# An antibody Fv against a YciI family protein

The target is a YciI family protein from Bacteroidota, possibly a single domain of it: MKQYLLLLKGKKELDYSPEQLQKRLEEYRTWVTTIEEHYVADNRLERIGAHISQKNEITTDGPFLEAKEIIAGFIIIKATNLDEAVTISNSSPLLNYFEIYVRPMVPND

The starting binder is an Fv with a heavy chain (HC) and a light chain (LC): VH: QVQLVQSGAEMKKPGASVKVSCKASGYTFTFYLIHWVRQAPGQGLEWMGWINPRDGKTNYAQKFQDWVTMTRDTSINTAYMELRLRSDDTAVYYCARMLNSFRDSGFNDWGQGTLVTVSS VL: DIQMTQSPSFLSASVGDRVTITCRASQGVSKYLAWYQQKPGKAPKLLIYAASKLYRGVPSRFGGSGSGTEFTLTISSLQPEDFATYYCQQRRNGRSTFGPGTKVEIK

This is the structural model for those sequences.
Amino acid sequence: MKQYLLLLKGKKELDYSPEQLQKRLEEYRTWVTTIEEHYVADNRLERIGAHISQKNEITTDGPFLEAKEIIAGFIIIKATNLDEAVTISNSSPLLNYFEIYVRPMVPND
Amino acid sequence: QVQLVQSGAEMKKPGASVKVSCKASGYTFTFYLIHWVRQAPGQGLEWMGWINPRDGKTNYAQKFQDWVTMTRDTSINTAYMELRLRSDDTAVYYCARMLNSFRDSGFNDWGQGTLVTVSS
Amino acid sequence: DIQMTQSPSFLSASVGDRVTITCRASQGVSKYLAWYQQKPGKAPKLLIYAASKLYRGVPSRFGGSGSGTEFTLTISSLQPEDFATYYCQQRRNGRSTFGPGTKVEIK
């Protein structure tokens, strides 16, 4: 019913191969199947980016940043209330690799 | 190579329970749901539910909600389906796994089936 | 749970014929539909997933189409090895229902 943004922050593992990444994706997609009626969208984010704290104050997160402040991706889910959204998020295998911040989204209109 | 190997045929009386096993190999057991499907003689396929081996959560078809219990033992990569039997529960019971973890795929890997015969 | 129907329940056809099997869902299932072939004494084999995608190794004479509530499986030129029962399966919201099946007999 209402949408919630799940922000994936940090990483718990520094060394990963393409094979390990593929297996993590398989595990994740199985979890999405178990919550399919709540799932809306997701995307992974690149490690690089920029922080603009005010006009002309730009800090870049260039390659090789240490990971705890990096937002690695997001997931959008729907749930009846925040408690349900948290319960859904707490069931995620992504907690093996990230912290998850659950934020209610303001409806458009 | 993904393999699902089921326990052997069972003969039971009405009112008894049966516990069918499904041993998985060739992949990471905790990363895929195990589905259970049955087929009575001369009848169609009937989805019973799934178990997620990672956390043990289950989802049962409405018809089986009070009759089936699905469990797993991750130390031996084995899923179990336990059913309280009635006289009309004679069937072949299959375990199955998705082709891949994408939610739009189908069941590619099936166990060989376990015949459960219920007779008085 | 979503109810599935299939038509026909049974058909008899000659080698080389075009065969069409229809599957209907009681509610929309988007593209989350699969087709299976089953021969006596064997586990089902996946033919089609996502309504229209041919599983690897399945002969190109098999095709699937449809979305929402109505789906078809087509065999463009029936072969002797296609004698079997065919099932559709919906998989919306992580749950599943099979259709009742269509038995295809070769004349």

The site is mostly helical, running from target K23 to Y39, with a second patch around S91 and P93. HC loops cover most of it, while LC CDR-L3 reaches target E36. Numbering is sequential along each chain rather than by an antibody scheme, and residues labelled HC or LC belong to the binder.

Every structure and outcome here is a computed prediction, and no binding has been measured. Each variant is built on the baseline, the best design so far, and compared with it.

## The heavy-chain loops across the site

The HC R54Y/F102G variant is predicted to bind far more weakly than the baseline. In the starting design, HC R54 hydrogen-bonds to the backbone of target S91 and rests on P93, while HC F102 lies against target R29. Tyrosine drops the positive charge and glycine removes a whole ring. The variant has no reliable placement on the target, so the two effects cannot be separated.

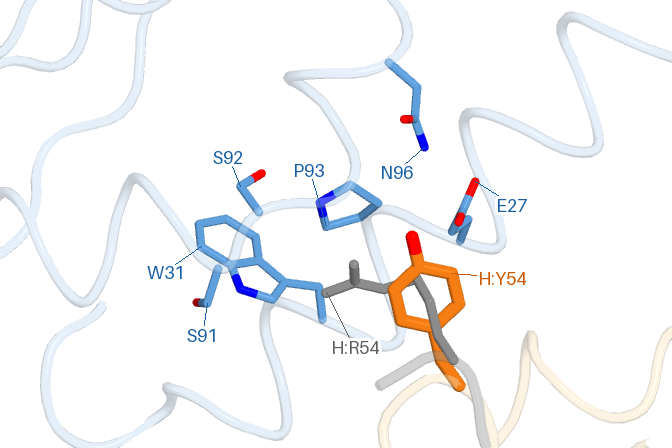
HC R54Y near target S91, S92 and P93, with the old side chain gray, the new one orange and target residues blue. Here and below, any dashes link polar atoms that lie close in one sampled model; the discussion ignores those that don't recur across predictions.

With HC Y32L/S101V, the binder likely ranks far below the baseline. Both original residues hydrogen-bond to target E26, HC S101 to its backbone, and HC S101 also leans on target R29. Leucine and valine have no hydroxyl, which may leave this charged stretch without suitable partners. No convincing complex emerges.

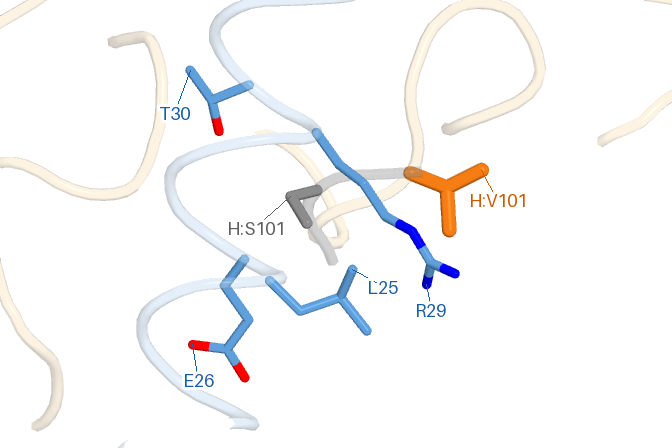
HC S101V near target E26 and R29, with the variant overlaid on the baseline pose.

Carrying HC R54Y/M98Q/F102G, the binder is expected to attach much less firmly. This is the first variant plus a change at HC M98, which has no stable contact with the target. The binding position is again unresolved, so glutamine there does not appear to offset the other two substitutions.

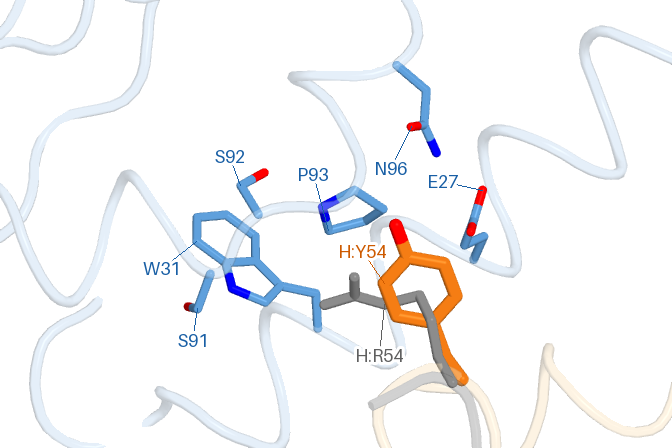
HC R54Y near target S91, S92 and P93, with the variant superimposed on the baseline pose.

## The two ends of the helical stretch

Following HC F31N and LC R92N, the target is predicted to be bound far worse than by the baseline. HC F31 lies on target K23 and E27, whose side chains offer nonpolar stems despite their charged tips, and its backbone hydrogen-bonds to T30. LC R92 only grazes target E36. Losing the ring or the positive charge could each matter, but the model cannot place this variant well enough to tell.

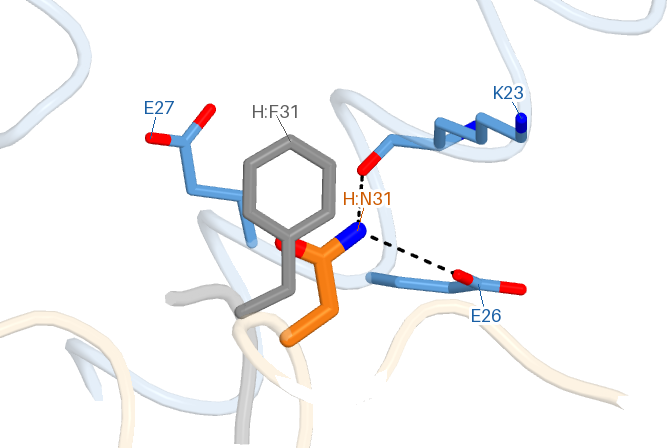
HC F31N beside target K23, E26 and E27.

As for HC F102Y and LC N93K, modelled binding ends up about as good as before. Tyrosine keeps the ring against target R29. LC K93 loses the contact with target E37 but retains the backbone hydrogen bond to E36, which needs no particular side chain. Both changes seem tolerated, and the starting design stays the baseline.

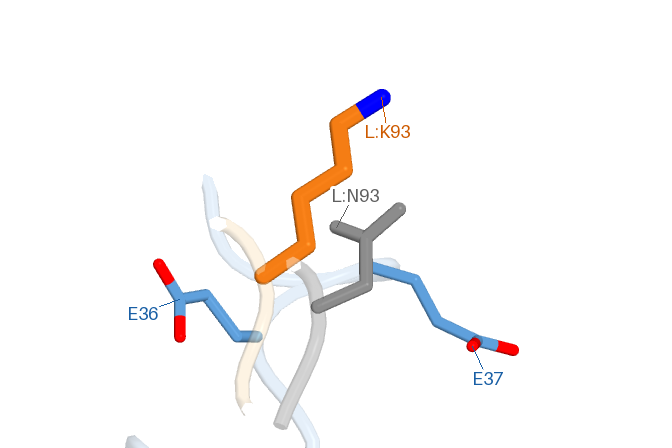
LC N93K beside target E36 and E37.

## The middle of the helix and its flanks

The variant with HC N52Y/M98Q and LC V29I is expected to bind far more strongly than the baseline. HC N52 only skims target T34, whereas the tyrosine settles against T30, W31 and T34. HC Q98 comes just within reach of target T33, and LC position 29 has no lasting contact before or after.

Nearby, HC L33 shifts from target T34 to T33, HC K57 gains a hydrogen bond to the T34 backbone, and LC N93 leaves target E37. A ring covering the tryptophan and threonines is a plausible source of the gain, though it is not tested alone. All three substitutions enter the new baseline.

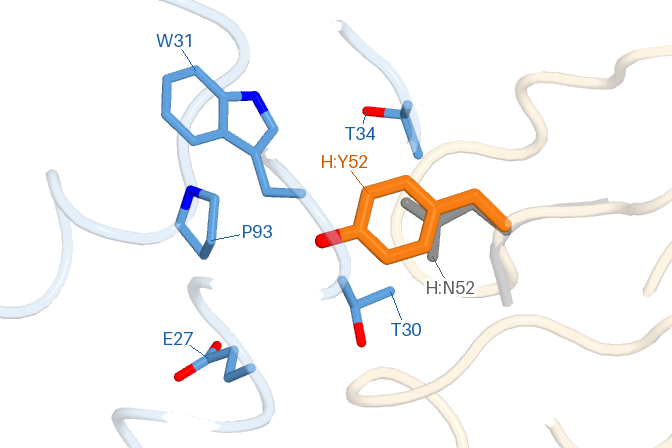
HC N52Y beside target T30, W31 and T34.

With HC Y52F/S101N and LC G94L, the binder likely falls far below this baseline. Phenylalanine keeps the ring but lacks the hydroxyl, and HC S101 by now touches target E26 and R29 only lightly. LC G94 hydrogen-bonds through its backbone to target E36, where leucine could crowd the approach or strain the loop. With no dependable pose, the loss cannot be pinned on any one change.

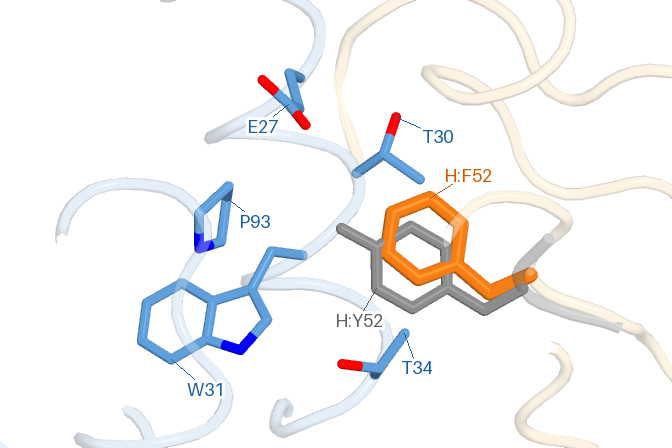
HC Y52F beside target T30, W31 and T34.

Carrying HC Y32F and LC R91Y, the binder is predicted to attach much less firmly. HC F32 loses the tyrosine's hydrogen bond to target E26 and merely brushes E26 and T30. On the LC, a faint contact with target T33 disappears. The missing hydroxyl is a reasonable suspect, since glutamate is a good hydrogen-bond acceptor, but the LC substitution may contribute too.

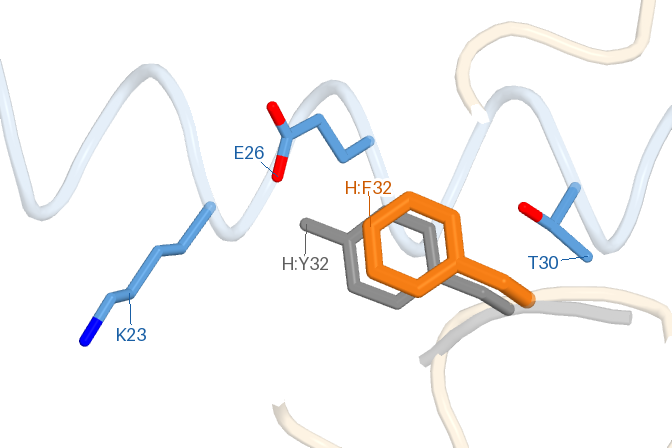
HC Y32F near target K23, E26 and T30.

Following HC Y52K and LC R91Y, the target is expected to be bound far worse than by the baseline. A flexible, charged lysine seems a poor replacement for a ring lying over target T30, W31 and T34. However, no trustworthy complex is modelled, and LC R91Y, shared with the previous variant, could be involved in both losses.

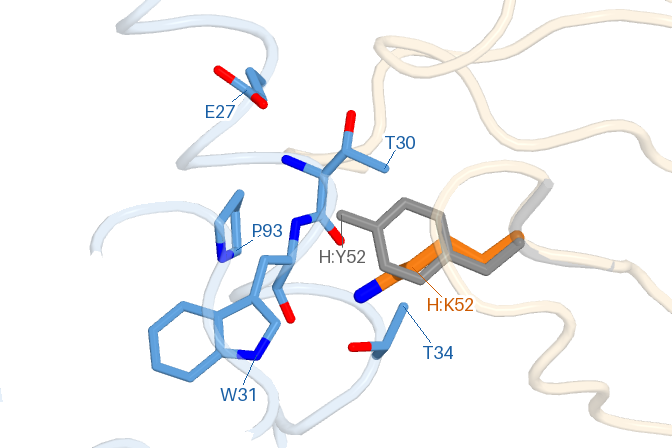
HC Y52K near target T30, W31 and T34, with the variant overlaid on the baseline pose.

As for HC Y52P/N100S, predicted binding ends up much worse. Proline cannot cover the same surface as tyrosine and may reshape CDR-H2. Serine shortens HC N100, which sits at the fringe of target E26, R29 and T30. The variant finds no clear docking position, so these explanations remain tentative.

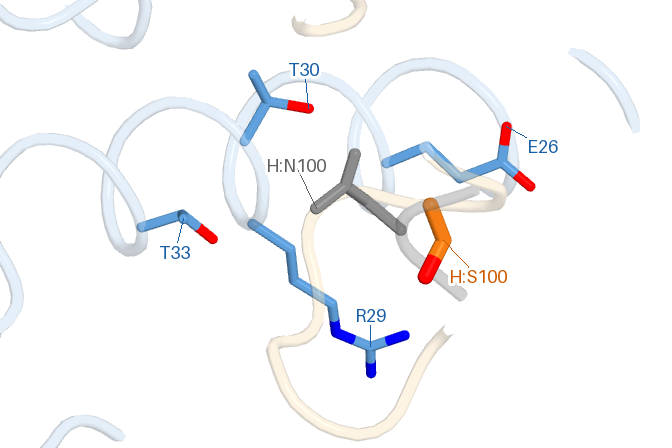
HC N100S near target E26, R29 and T30, with the variant superimposed on the baseline pose.

## CDR-H1, CDR-H2 and the P93 patch

The HC Y32N/R54L variant is predicted to show far weaker binding than the baseline. Asparagine is polar but apparently too short to reach target E26, and only grazes T30. HC R54 hydrogen-bonds to the backbone of target S91 and S92 in this baseline, whereas leucine cannot and keeps just a slight touch on P93. Contact thins in both regions at once.

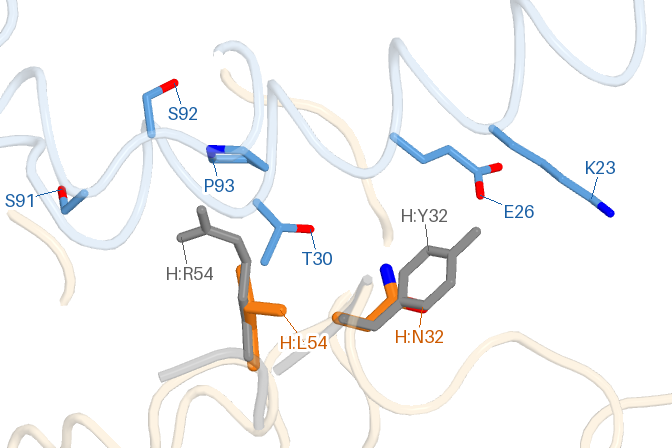
HC Y32N and R54L with target E26, T30, S91, S92 and P93.

With HC F31S/Y52L/R54G, the binder likely ranks below the baseline by a large margin. The substitutions remove the ring on target K23 and E27, the ring on T30, W31 and T34, and the side chain reaching S91 to P93. Losing so much contact surface could explain why no credible pose remains.

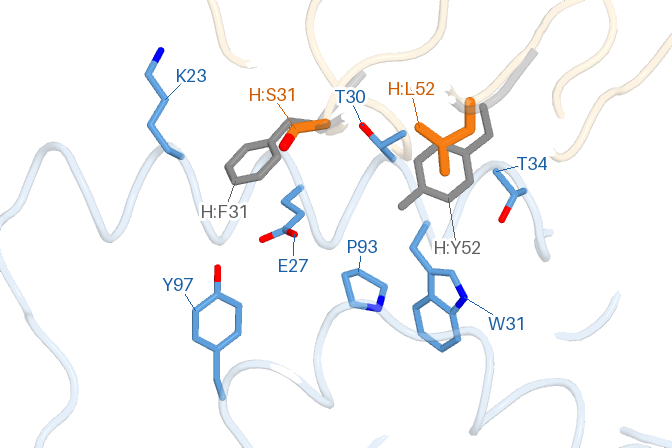
HC F31S and Y52L near target K23, E27, W31 and T34, with the variant overlaid on the baseline pose.

Carrying HC Y52V/R54T, the binder is predicted to hold the target far less firmly. Both replacements are short and branch close to the backbone, so they probably cannot span the gaps to target W31 and P93. The placement is again uncertain. Every variant so far that replaces HC Y52 fares badly, though each carries other substitutions.

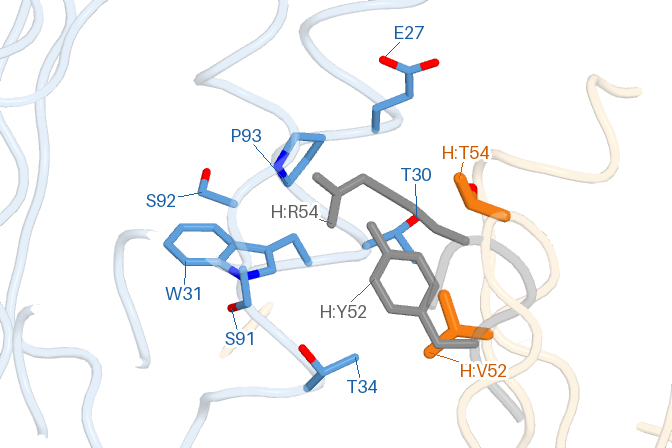
HC Y52V and R54T with target T30, W31, T34, S91 and P93.

## CDR-H3 and the surrounding loops

Following HC Q98S/R103E, the target is expected to be bound far worse than by the baseline. HC R103 forms a salt bridge with target E36 and rests against Y39, so glutamate would put like charges together. HC Q98 has only its marginal contact with target T33 to lose. Repulsion is a sensible guess, but the model gives no firm pose to check it against.

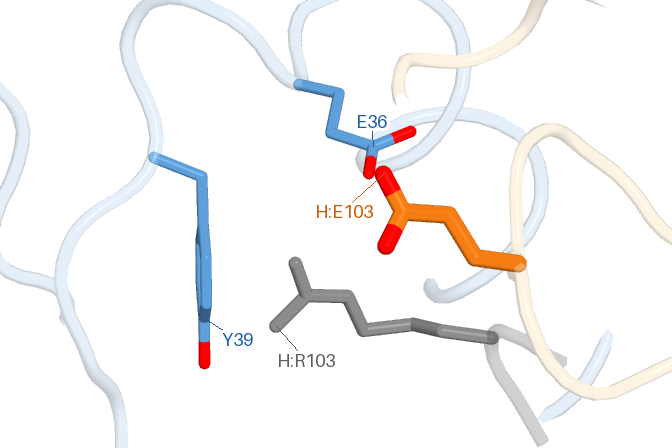
HC R103E near target E36 and Y39, with the variant superimposed on the baseline pose.

As for HC R54Y/F102G on the current baseline, predicted binding ends up better. HC Y54 gives up the hydrogen bonds to target S91 and S92 but stays against P93, and aromatic rings often pair well with proline. HC G102 no longer contacts target R29. The lost contacts do not explain a gain, although a more flexible CDR-H3 might let its other residues settle closer. Both substitutions join the baseline.

The same pair fares far worse on the starting design, with or without HC M98Q. The difference therefore traces to HC N52Y, LC V29I or both. One inference is that HC Y52 anchors CDR-H2 well enough to make the arginine's hydrogen bonds dispensable.

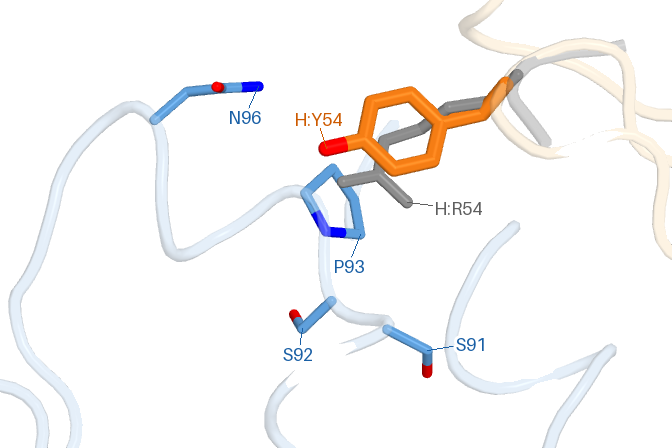
HC R54Y beside target S91, S92, P93 and N96.

The variant with HC F31T/F107L and LC Y32K is expected to bind more weakly than the new baseline. HC T31 keeps the backbone hydrogen bond to target T30 and the contact with E27, but trades K23 for E26. HC position 107 makes no sustained target contact either way. LC K32 gains a salt bridge to target E36, and HC R103 gains one to target D42. Exposed charge pairs may be worth too little to offset a lost ring, or HC F107L may disturb the Fv itself.

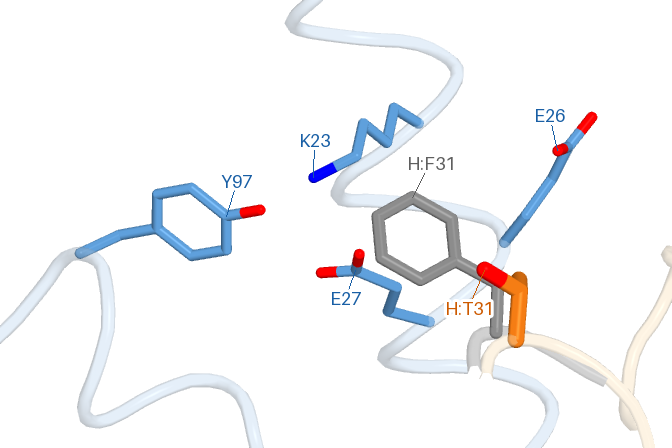
HC F31T near target K23, E26 and E27.

With HC N100Y/S101H, the binder likely ranks far below the baseline. HC N100 now fits against target R29 and T30 and hydrogen-bonds to T30, while HC S101 lightly touches target Q22 and E26. Two rings may be too bulky this close to the helix, and the variant has no well-defined position on the target.

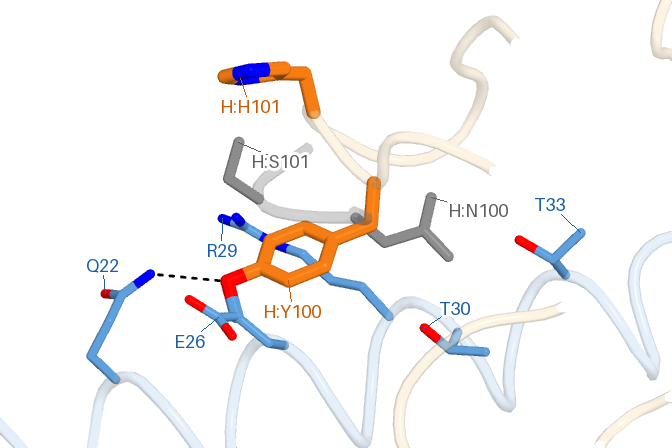
HC N100Y and S101H with target Q22, E26, R29 and T30.

## What the site asks of a binder

The best design overall carries HC N52Y/R54Y/M98Q/F102G and LC V29I: VH: QVQLVQSGAEMKKPGASVKVSCKASGYTFTFYLIHWVRQAPGQGLEWMGWIYPYDGKTNYAQKFQDWVTMTRDTSINTAYMELRLRSDDTAVYYCARQLNSGRDSGFNDWGQGTLVTVSS VL: DIQMTQSPSFLSASVGDRVTITCRASQGISKYLAWYQQKPGKAPKLLIYAASKLYRGVPSRFGGSGSGTEFTLTISSLQPEDFATYYCQQRRNGRSTFGPGTKVEIK

It is predicted to bind far better than the starting design, with moderate confidence in the modelled interface.

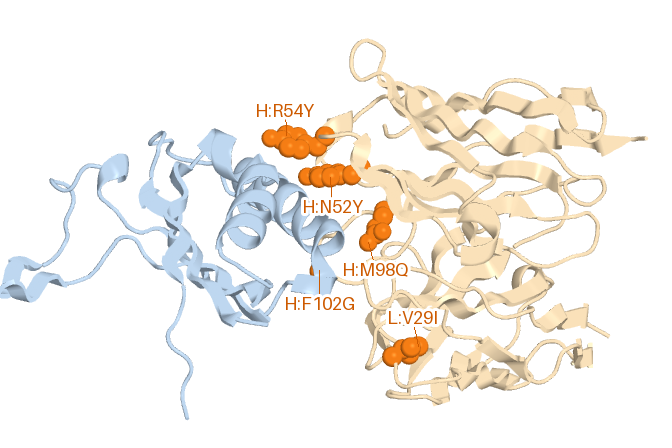
The whole final complex, with the target pale blue, the binder pale orange and the side chains that differ from the start as orange spheres.

The predictions favor aromatic side chains laid along the target helix. HC Y52 covers target T30, W31 and T34, supported by HC L33 on T30 and T33 and HC W50 on T34. HC F31 covers target K23 and E27. At target P93, HC Y54 suits the design that also has HC Y52, where it arrives together with HC G102.

The favored polar contacts come from a tyrosine at HC 32 reaching target E26, a compact asparagine at HC 100 meeting T30, and HC K57 meeting the T34 backbone. The backbone of LC N93 and G94 holds target E36.

The predictions disfavor shrinking the rings at HC 31 and 52, dropping the hydroxyl at HC 32, adding bulk at HC 100, HC 101 or LC 94, and placing an acid at HC 103 near target E36. Extra salt bridges do not guarantee better predicted binding. Since every variant combines substitutions, these preferences are inferences, and each may depend on the residues around it.